Side-chain chemistry of a nanobody against a nuclear transport factor 2 family protein

A binding site that mixes oily and charged side chains asks a binder to cover the former without leaving the latter stripped of water and unpaired. The target here, a nuclear transport factor 2 family protein from Macrococcus, poses this problem across helices and neighbouring strands. All structures and binding verdicts below come from computational prediction, not from measurement.

Target sequence: MAYINFIMGWKNQDLQVLKEICDPGLKVFFVDSDNQQIEYDYHQFINLLDIRFQNVQDWQFDIINRYNRYDEELILSNVTRENSQQELIEPLAFCIFTFKKSKEPKLIRMYMETKLNQQKY

Starting nanobody: QVQLVETGGGLVQAGGSLRLSCVASGGTISNYALGWFRQAPGKERDFVAGITASGRYTYYQDSVKGRFTISRDNAKNTVYLQMNSLKPEDTAVYYCKAELFDKDSFRLLGEVWGRGTLVTVSS

In silico complex, binder last:
């Protein structure tokens, strides 16, 4: 299952695995706590992850649901991240990972809402 | 702010080689992801090659794989594009790009382009 390999690659911070699973036409969308939408292409996403993976992180993925349509699979997941000092960097994010079904499934789209269920203090 | 200047462009015959250099000033590039893009007349600027901030990973447009090599030398504050087996369709203005991503947020903290260097490949 493509999403298991992707999640394992991410949890292991194995950027080579992620590079191979990501489609070169990938679009990634992030919405941060300031309600600004950020769009990155394939190489921006890989460059972002390269920086993040320079330090050991504890990534947790909690799969909420799966949806299918003809040639696509959508994986809905909660995501959290702690740094190596056990500081909560991403307290709760919601992600949609979209894979194209094929012999070698590729991630073609990702959407992430960040900093969910947090009170601004 | 980091500023980028490309050099090494020029006229070359098909099958030839050319090495582009992009020298940074006003800051170090060691934490920047670096890339080369090109723009042929009447076309959009297209990705050519990239190298991560760590330098551990490189990536290439399919049309240049095996012919072009990106590398970086942080001590010289420079990124390179070695272009071999050049074809007329490689004719373009080549741009260097540097991007600084925040490691804790999804924000792009800085994005810098060079002014470009013209590469012309004659048949």

Numbering runs sequentially along each chain, not by an antibody scheme. Every change is made in the nanobody, and each design is compared with its parent, the best design so far.

Glu111Phe alters a CDR3 residue with no stable contact to the target. Should it be adopted, the target is predicted to be held more weakly. The phenylalanine finds no partner either, while binder Asp104 loses its backbone hydrogen bond to target Arg81 and binder Phe106 leaves target Thr114, suggesting an indirect disturbance of the loop.

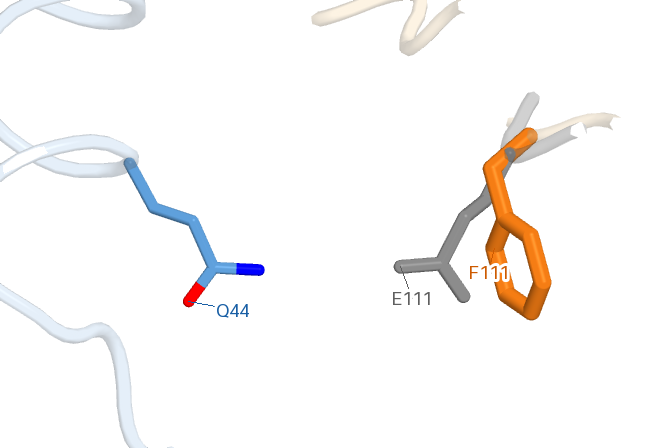
Glu111Phe near target Gln44, with the old side chain gray, the new one orange and target residues blue. Only one of the repeated predictions is pictured each time, with dashes for its possible hydrogen bonds; the discussion ignores those that don't recur across predictions.

Asn31Asp + Phe101Leu changes a CDR1 residue that grazes target Ile51 and a CDR3 ring lying against target Tyr40, Gln44, Asn47 and Leu48. The pair appears to hurt predicted binding severely. No reliable complex emerges; losing the ring is a plausible cause, but the changes are not separated.

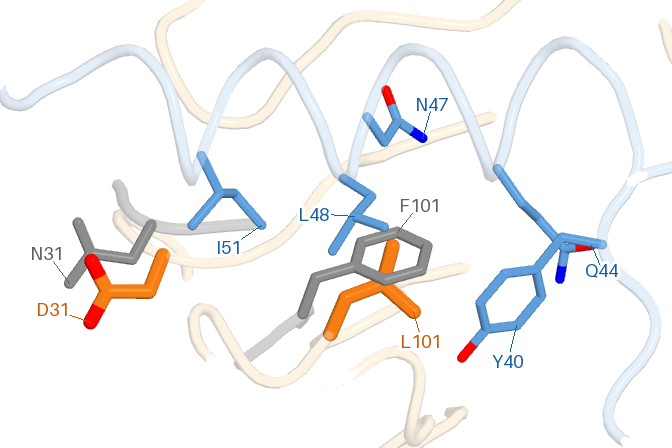
Asn31Asp + Phe101Leu with target Tyr40, Gln44, Asn47, Leu48 and Ile51.

Ala33Asn + Glu99Leu replaces a CDR1 methyl group resting on target Asn47 and a CDR3 carboxylate hydrogen-bonded to target Gln44. This binder is expected to bind far less avidly than the parent. Its placement is uncertain, and crowding at position 33, the missing carboxylate, or both could be responsible.

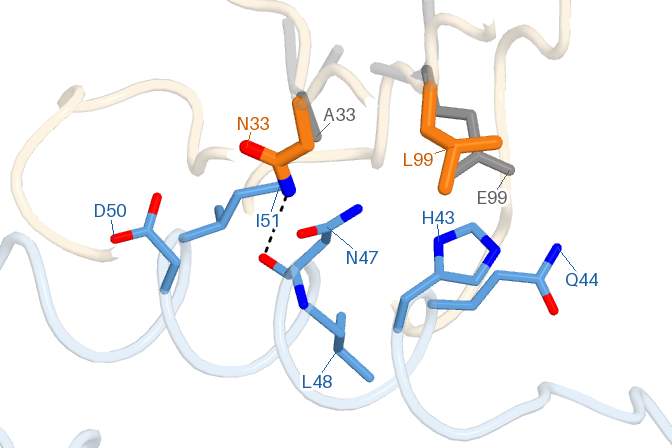
Ala33Asn + Glu99Leu with target His43, Gln44, Asn47 and Leu48.

Phe106Asn removes a CDR3 ring that contacts target Phe30, Leu48, Arg52, Met112 and Thr114. When it is introduced, the modelled complex is tighter, and this design becomes the parent. Asparagine keeps the Phe30 contact and the position's backbone hydrogen bond to target Tyr40, and adds a hydrogen bond to Arg52. The pocket is partly polar, so that bond may outweigh the lost packing.

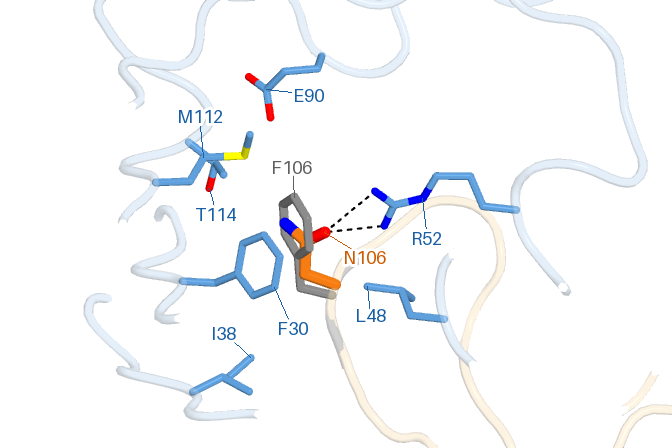
Phe106Asn with target Phe30, Leu48, Arg52, Met112 and Thr114.

Phe101Asp + Asp102Asn alters the ring beside target Tyr40 and Leu48, and a neighbour that only brushes target Leu48 and Arg52. The predicted result is a steep decline in binding. No dependable pose is found, perhaps because a carboxylate is costly to bury where the ring sat.

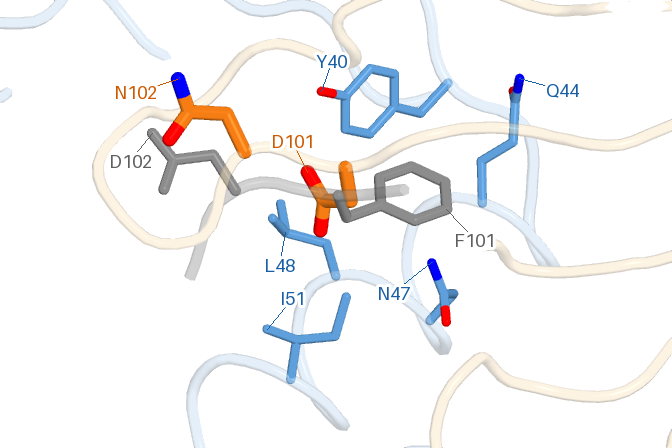
Phe101Asp + Asp102Asn with target Tyr40, Gln44, Asn47, Leu48 and Ile51.

Ala53Tyr enlarges a CDR2 residue that touches target Ile51 and bonds through its backbone to target Asp50. With it, the target is expected to be held more weakly. Tyrosine keeps both contacts and reaches target Gln54, and binder Thr52 gains a hydrogen bond to Asp50. However, binder Tyr59 leaves target Ile46, and binder Lys103 loses target Ile51 and Arg81, so the bulk probably displaces neighbouring loops.

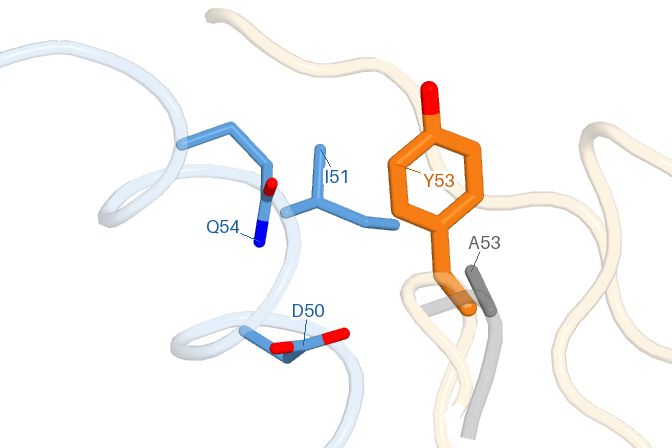
Ala53Tyr with target Asp50, Ile51 and Gln54.

Thr52His replaces a small CDR2 side chain lying against target Asp50. The change seems to hurt predicted binding. Histidine contacts target Ile46 instead, and may be too large to sit where threonine does.

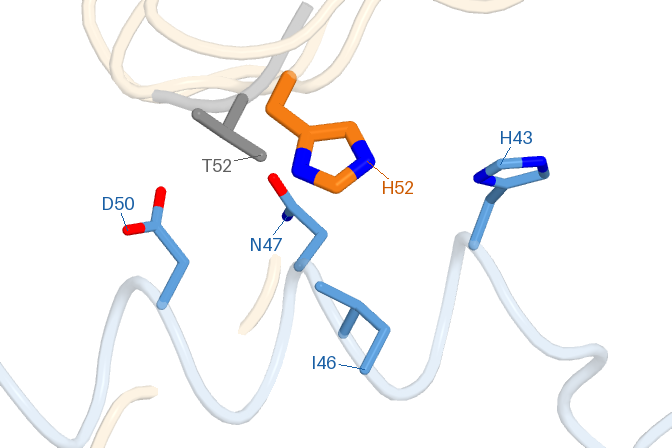
Thr52His with target His43, Ile46, Asn47 and Asp50.

Asn106Trp + Leu108Met changes the asparagine bonded to target Arg52 and a CDR3 leucine that rests on target Tyr40 and bonds to it through the backbone. This binder should bind about as avidly as the parent, according to the prediction, and the parent stays. Methionine preserves the Tyr40 contacts, while tryptophan gives up the Arg52 bond and touches target Trp10, Phe30, Leu48 and Met112. Binder Lys103 also leaves target Ile51. Deeper packing may compensate for the lost bond.

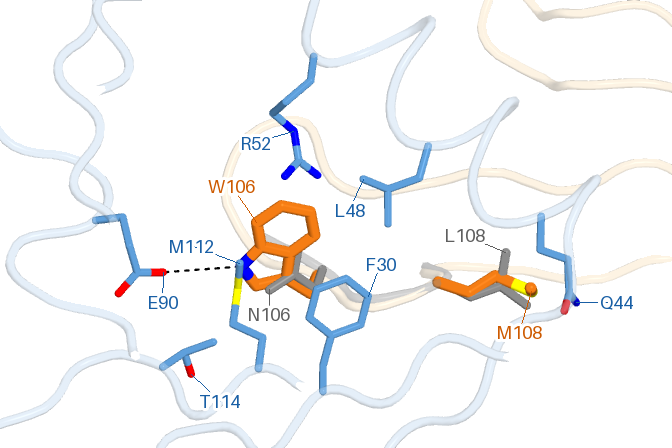
Asn106Trp + Leu108Met with target Phe30, Leu48, Arg52 and Met112.

Tyr57Thr + Asp102Trp replaces a CDR2 ring spread over target Leu15, Gln16 and Lys19, along with the aspartate at the fringe of target Leu48 and Arg52. When both are introduced, the predicted complex is far weaker. It has no trustworthy geometry, so lost helix coverage cannot be distinguished from a disturbed CDR3.

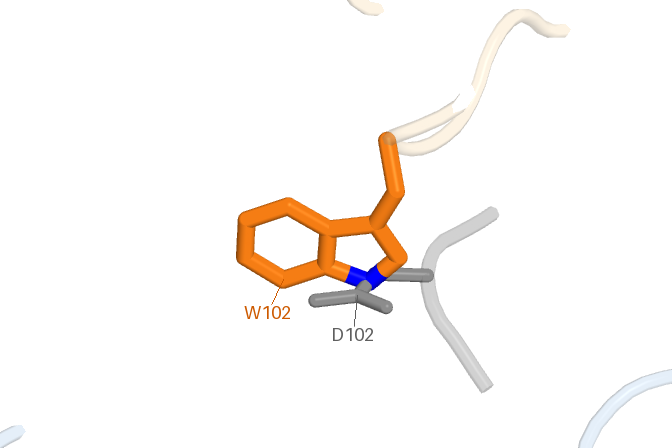
Asp102Trp laid onto the earlier design's pose, with no target residue close enough to draw.

Phe101Asp + Ser105Gln changes the ring against target Tyr40 and Leu48, and a CDR3 serine whose backbone bonds to target Arg52. What follows is a large decline in computed binding. The binder again cannot be placed reliably, and the shared Phe101Asp is the likelier culprit.

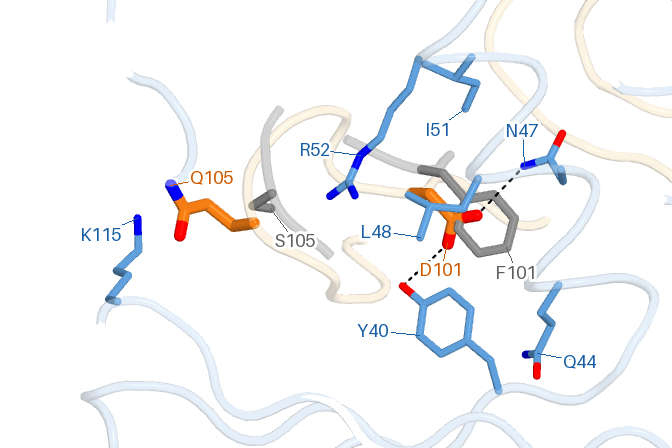
Phe101Asp + Ser105Gln with target Tyr40, Leu48, Arg52 and Lys115.

Phe101Leu + Ser105Glu revisits the same ring and the same Arg52-bonded serine. Should the pair be adopted, the predicted hold on the target is far weaker. Glutamate keeps the backbone bond and forms a salt bridge with target Lys115. Leucine touches target Asn47, Leu48 and Ile51 but misses Tyr40 and Gln44, suggesting that hydrophobicity cannot replace the ring's breadth.

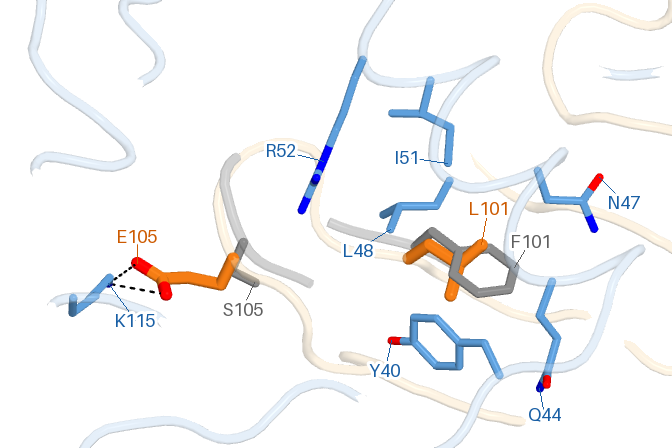
Phe101Leu + Ser105Glu with target Tyr40, Gln44, Leu48, Arg52 and Lys115.

Lys103Glu + Arg107Tyr removes two positive charges from CDR3. The lysine touches target Ile51 and bonds through its backbone to target Arg52 and Arg81; the arginine forms salt bridges with target Asp32 and Asp34 and a hydrogen bond to target Gln36. The pair appears to help predicted binding and is carried forward. Glutamate retains the backbone bonds, touches target Gln57 and hydrogen-bonds to target Ser84. Tyrosine hydrogen-bonds to Asp32 and lies against it, Gln36 and target Ile38. An acid may better suit the nearby target arginines, and ring packing may outweigh salt bridges, but neither change is tested alone.

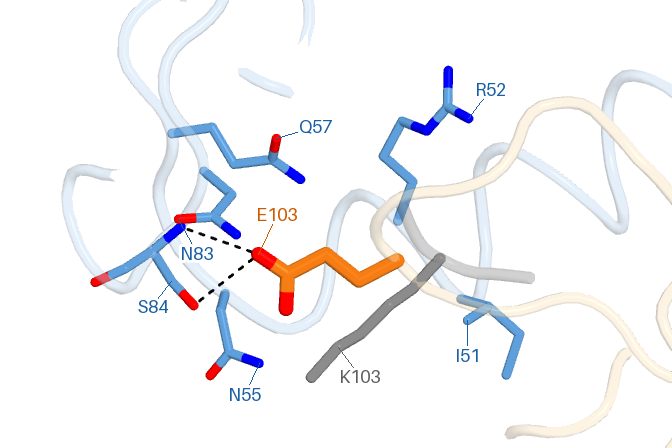
Lys103Glu with target Ile51, Arg52, Asn55, Gln57 and Ser84.

Glu103Pro + Asn106Trp replaces the glutamate bonded to target Arg52, Arg81 and Ser84, and the asparagine bonded to Arg52. This binder is predicted to bind less avidly than the parent. Tryptophan fills the pocket again and hydrogen-bonds to target Glu90, while proline touches target Ile51 and keeps the Arg52 bond but loses Arg81 and Ser84. Because tryptophan was tolerated earlier, the rigid proline is the more likely cause.

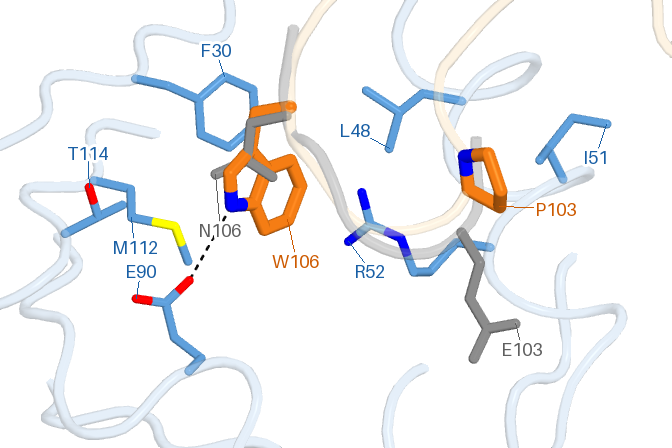
Glu103Pro + Asn106Trp with target Phe30, Ile51, Arg52 and Glu90.

Leu108Ile swaps the leucine on target Tyr40 for its isomer. When it is introduced, the modelled complex is essentially as tight as the parent's, and the change is not kept. Both the packing and the backbone bond persist, so exact side-chain shape seems to matter little.

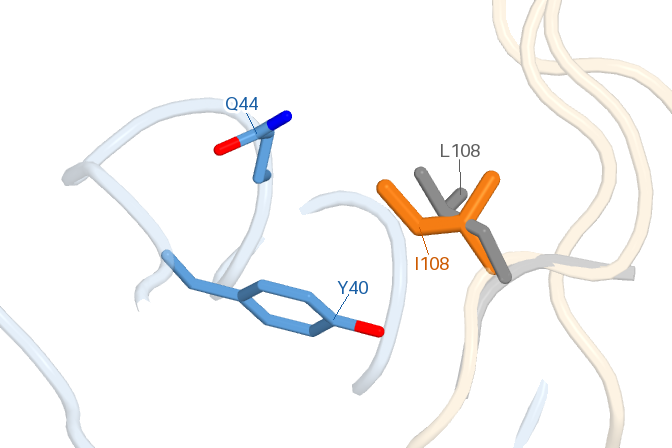
Leu108Ile with target Tyr40 and Gln44.

Asn31Asp, now alone, puts a charge on the residue skimming target Ile51. It brings no appreciable shift in predicted binding, and the parent stays. The contact remains marginal, which points to Phe101Leu as the source of the earlier pair's large loss.

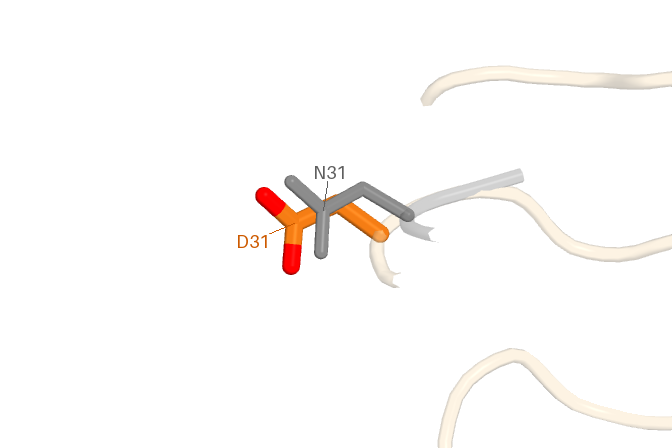
Asn31Asp, with no target residue close enough to draw.

Thr52Tyr + Glu99Leu replaces the threonine beside target Asp50 and the glutamate bonded to target Gln44. With both, the target is expected to be held more weakly. Tyrosine hydrogen-bonds to target His43 and touches target Ile46, Asn47 and Asp50, but leucine has no lasting contact. Binder Phe47, Tyr59 and Phe101 lose their links to target His43, Asn47 and Gln44, respectively. Crowding and the missing carboxylate may both contribute.

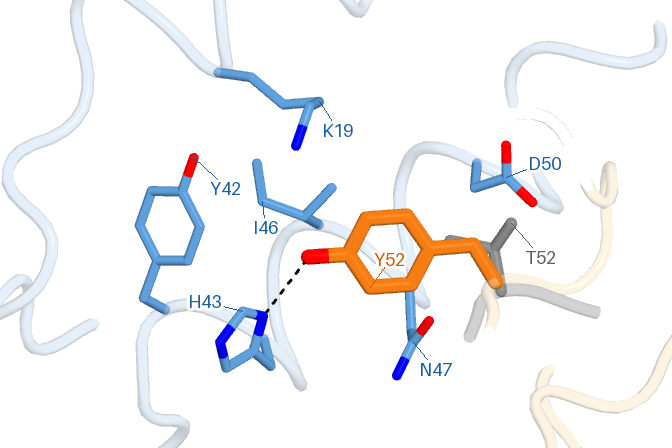
Thr52Tyr with target His43, Ile46, Asn47 and Asp50.

Leu34Met + Tyr59Ile changes a CDR1 residue with no regular target contact and a CDR2 tyrosine that rests on target His43 and hydrogen-bonds to its backbone and to target Asn47. The pair seems to help predicted binding and is adopted. Methionine stays out of contact, while isoleucine trades the hydrogen bonds for packing against target Tyr42, His43 and Ile46. Binder Phe37 reaches His43, and the backbone of binder Thr58 bonds to target Lys19. The smaller side chain may let the nanobody settle closer, though an internal effect of methionine cannot be excluded.

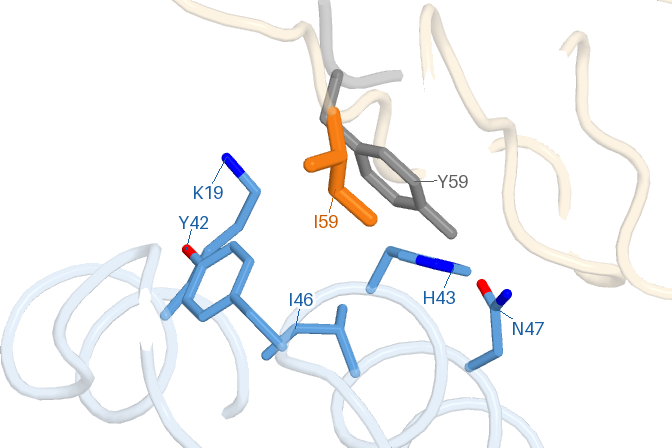
Tyr59Ile with target Lys19, Tyr42, His43, Ile46 and Asn47.

This design is the best overall, carrying Leu34Met + Tyr59Ile + Lys103Glu + Phe106Asn + Arg107Tyr. Its interface is modelled with confidence, and it is predicted to bind far better than the starting nanobody.

Final nanobody: QVQLVETGGGLVQAGGSLRLSCVASGGTISNYAMGWFRQAPGKERDFVAGITASGRYTIYQDSVKGRFTISRDNAKNTVYLQMNSLKPEDTAVYYCKAELFDEDSNYLLGEVWGRGTLVTVSS

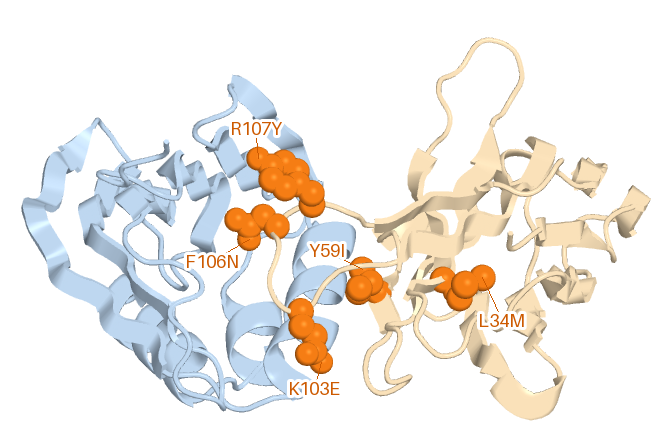
The final complex, with the target pale blue, the binder pale orange and side chains that differ from the start as orange spheres.

The predictions favor a binder that keeps Phe101 against target Tyr40, Gln44, Asn47 and Leu48; every design replacing it fares far worse, although it is never changed alone. Around it, CDR3 should preserve its backbone bonds to target Tyr40, Arg52 and Arg81. Position 106 favors asparagine over phenylalanine and appears to accommodate tryptophan, while position 108 accepts similar aliphatic side chains. Glu103 with Tyr107 is favored as a pair, as is Ile59, facing target Tyr42, His43 and Ile46, with Met34. Positions 52 and 53 are best kept small beside target Asp50. On weaker evidence from paired changes, the predictions also favor retaining Ala33, Tyr57 and Glu99 and avoiding proline at 103. Phenylalanine at 111 is disfavored even though it makes no stable contact with the target.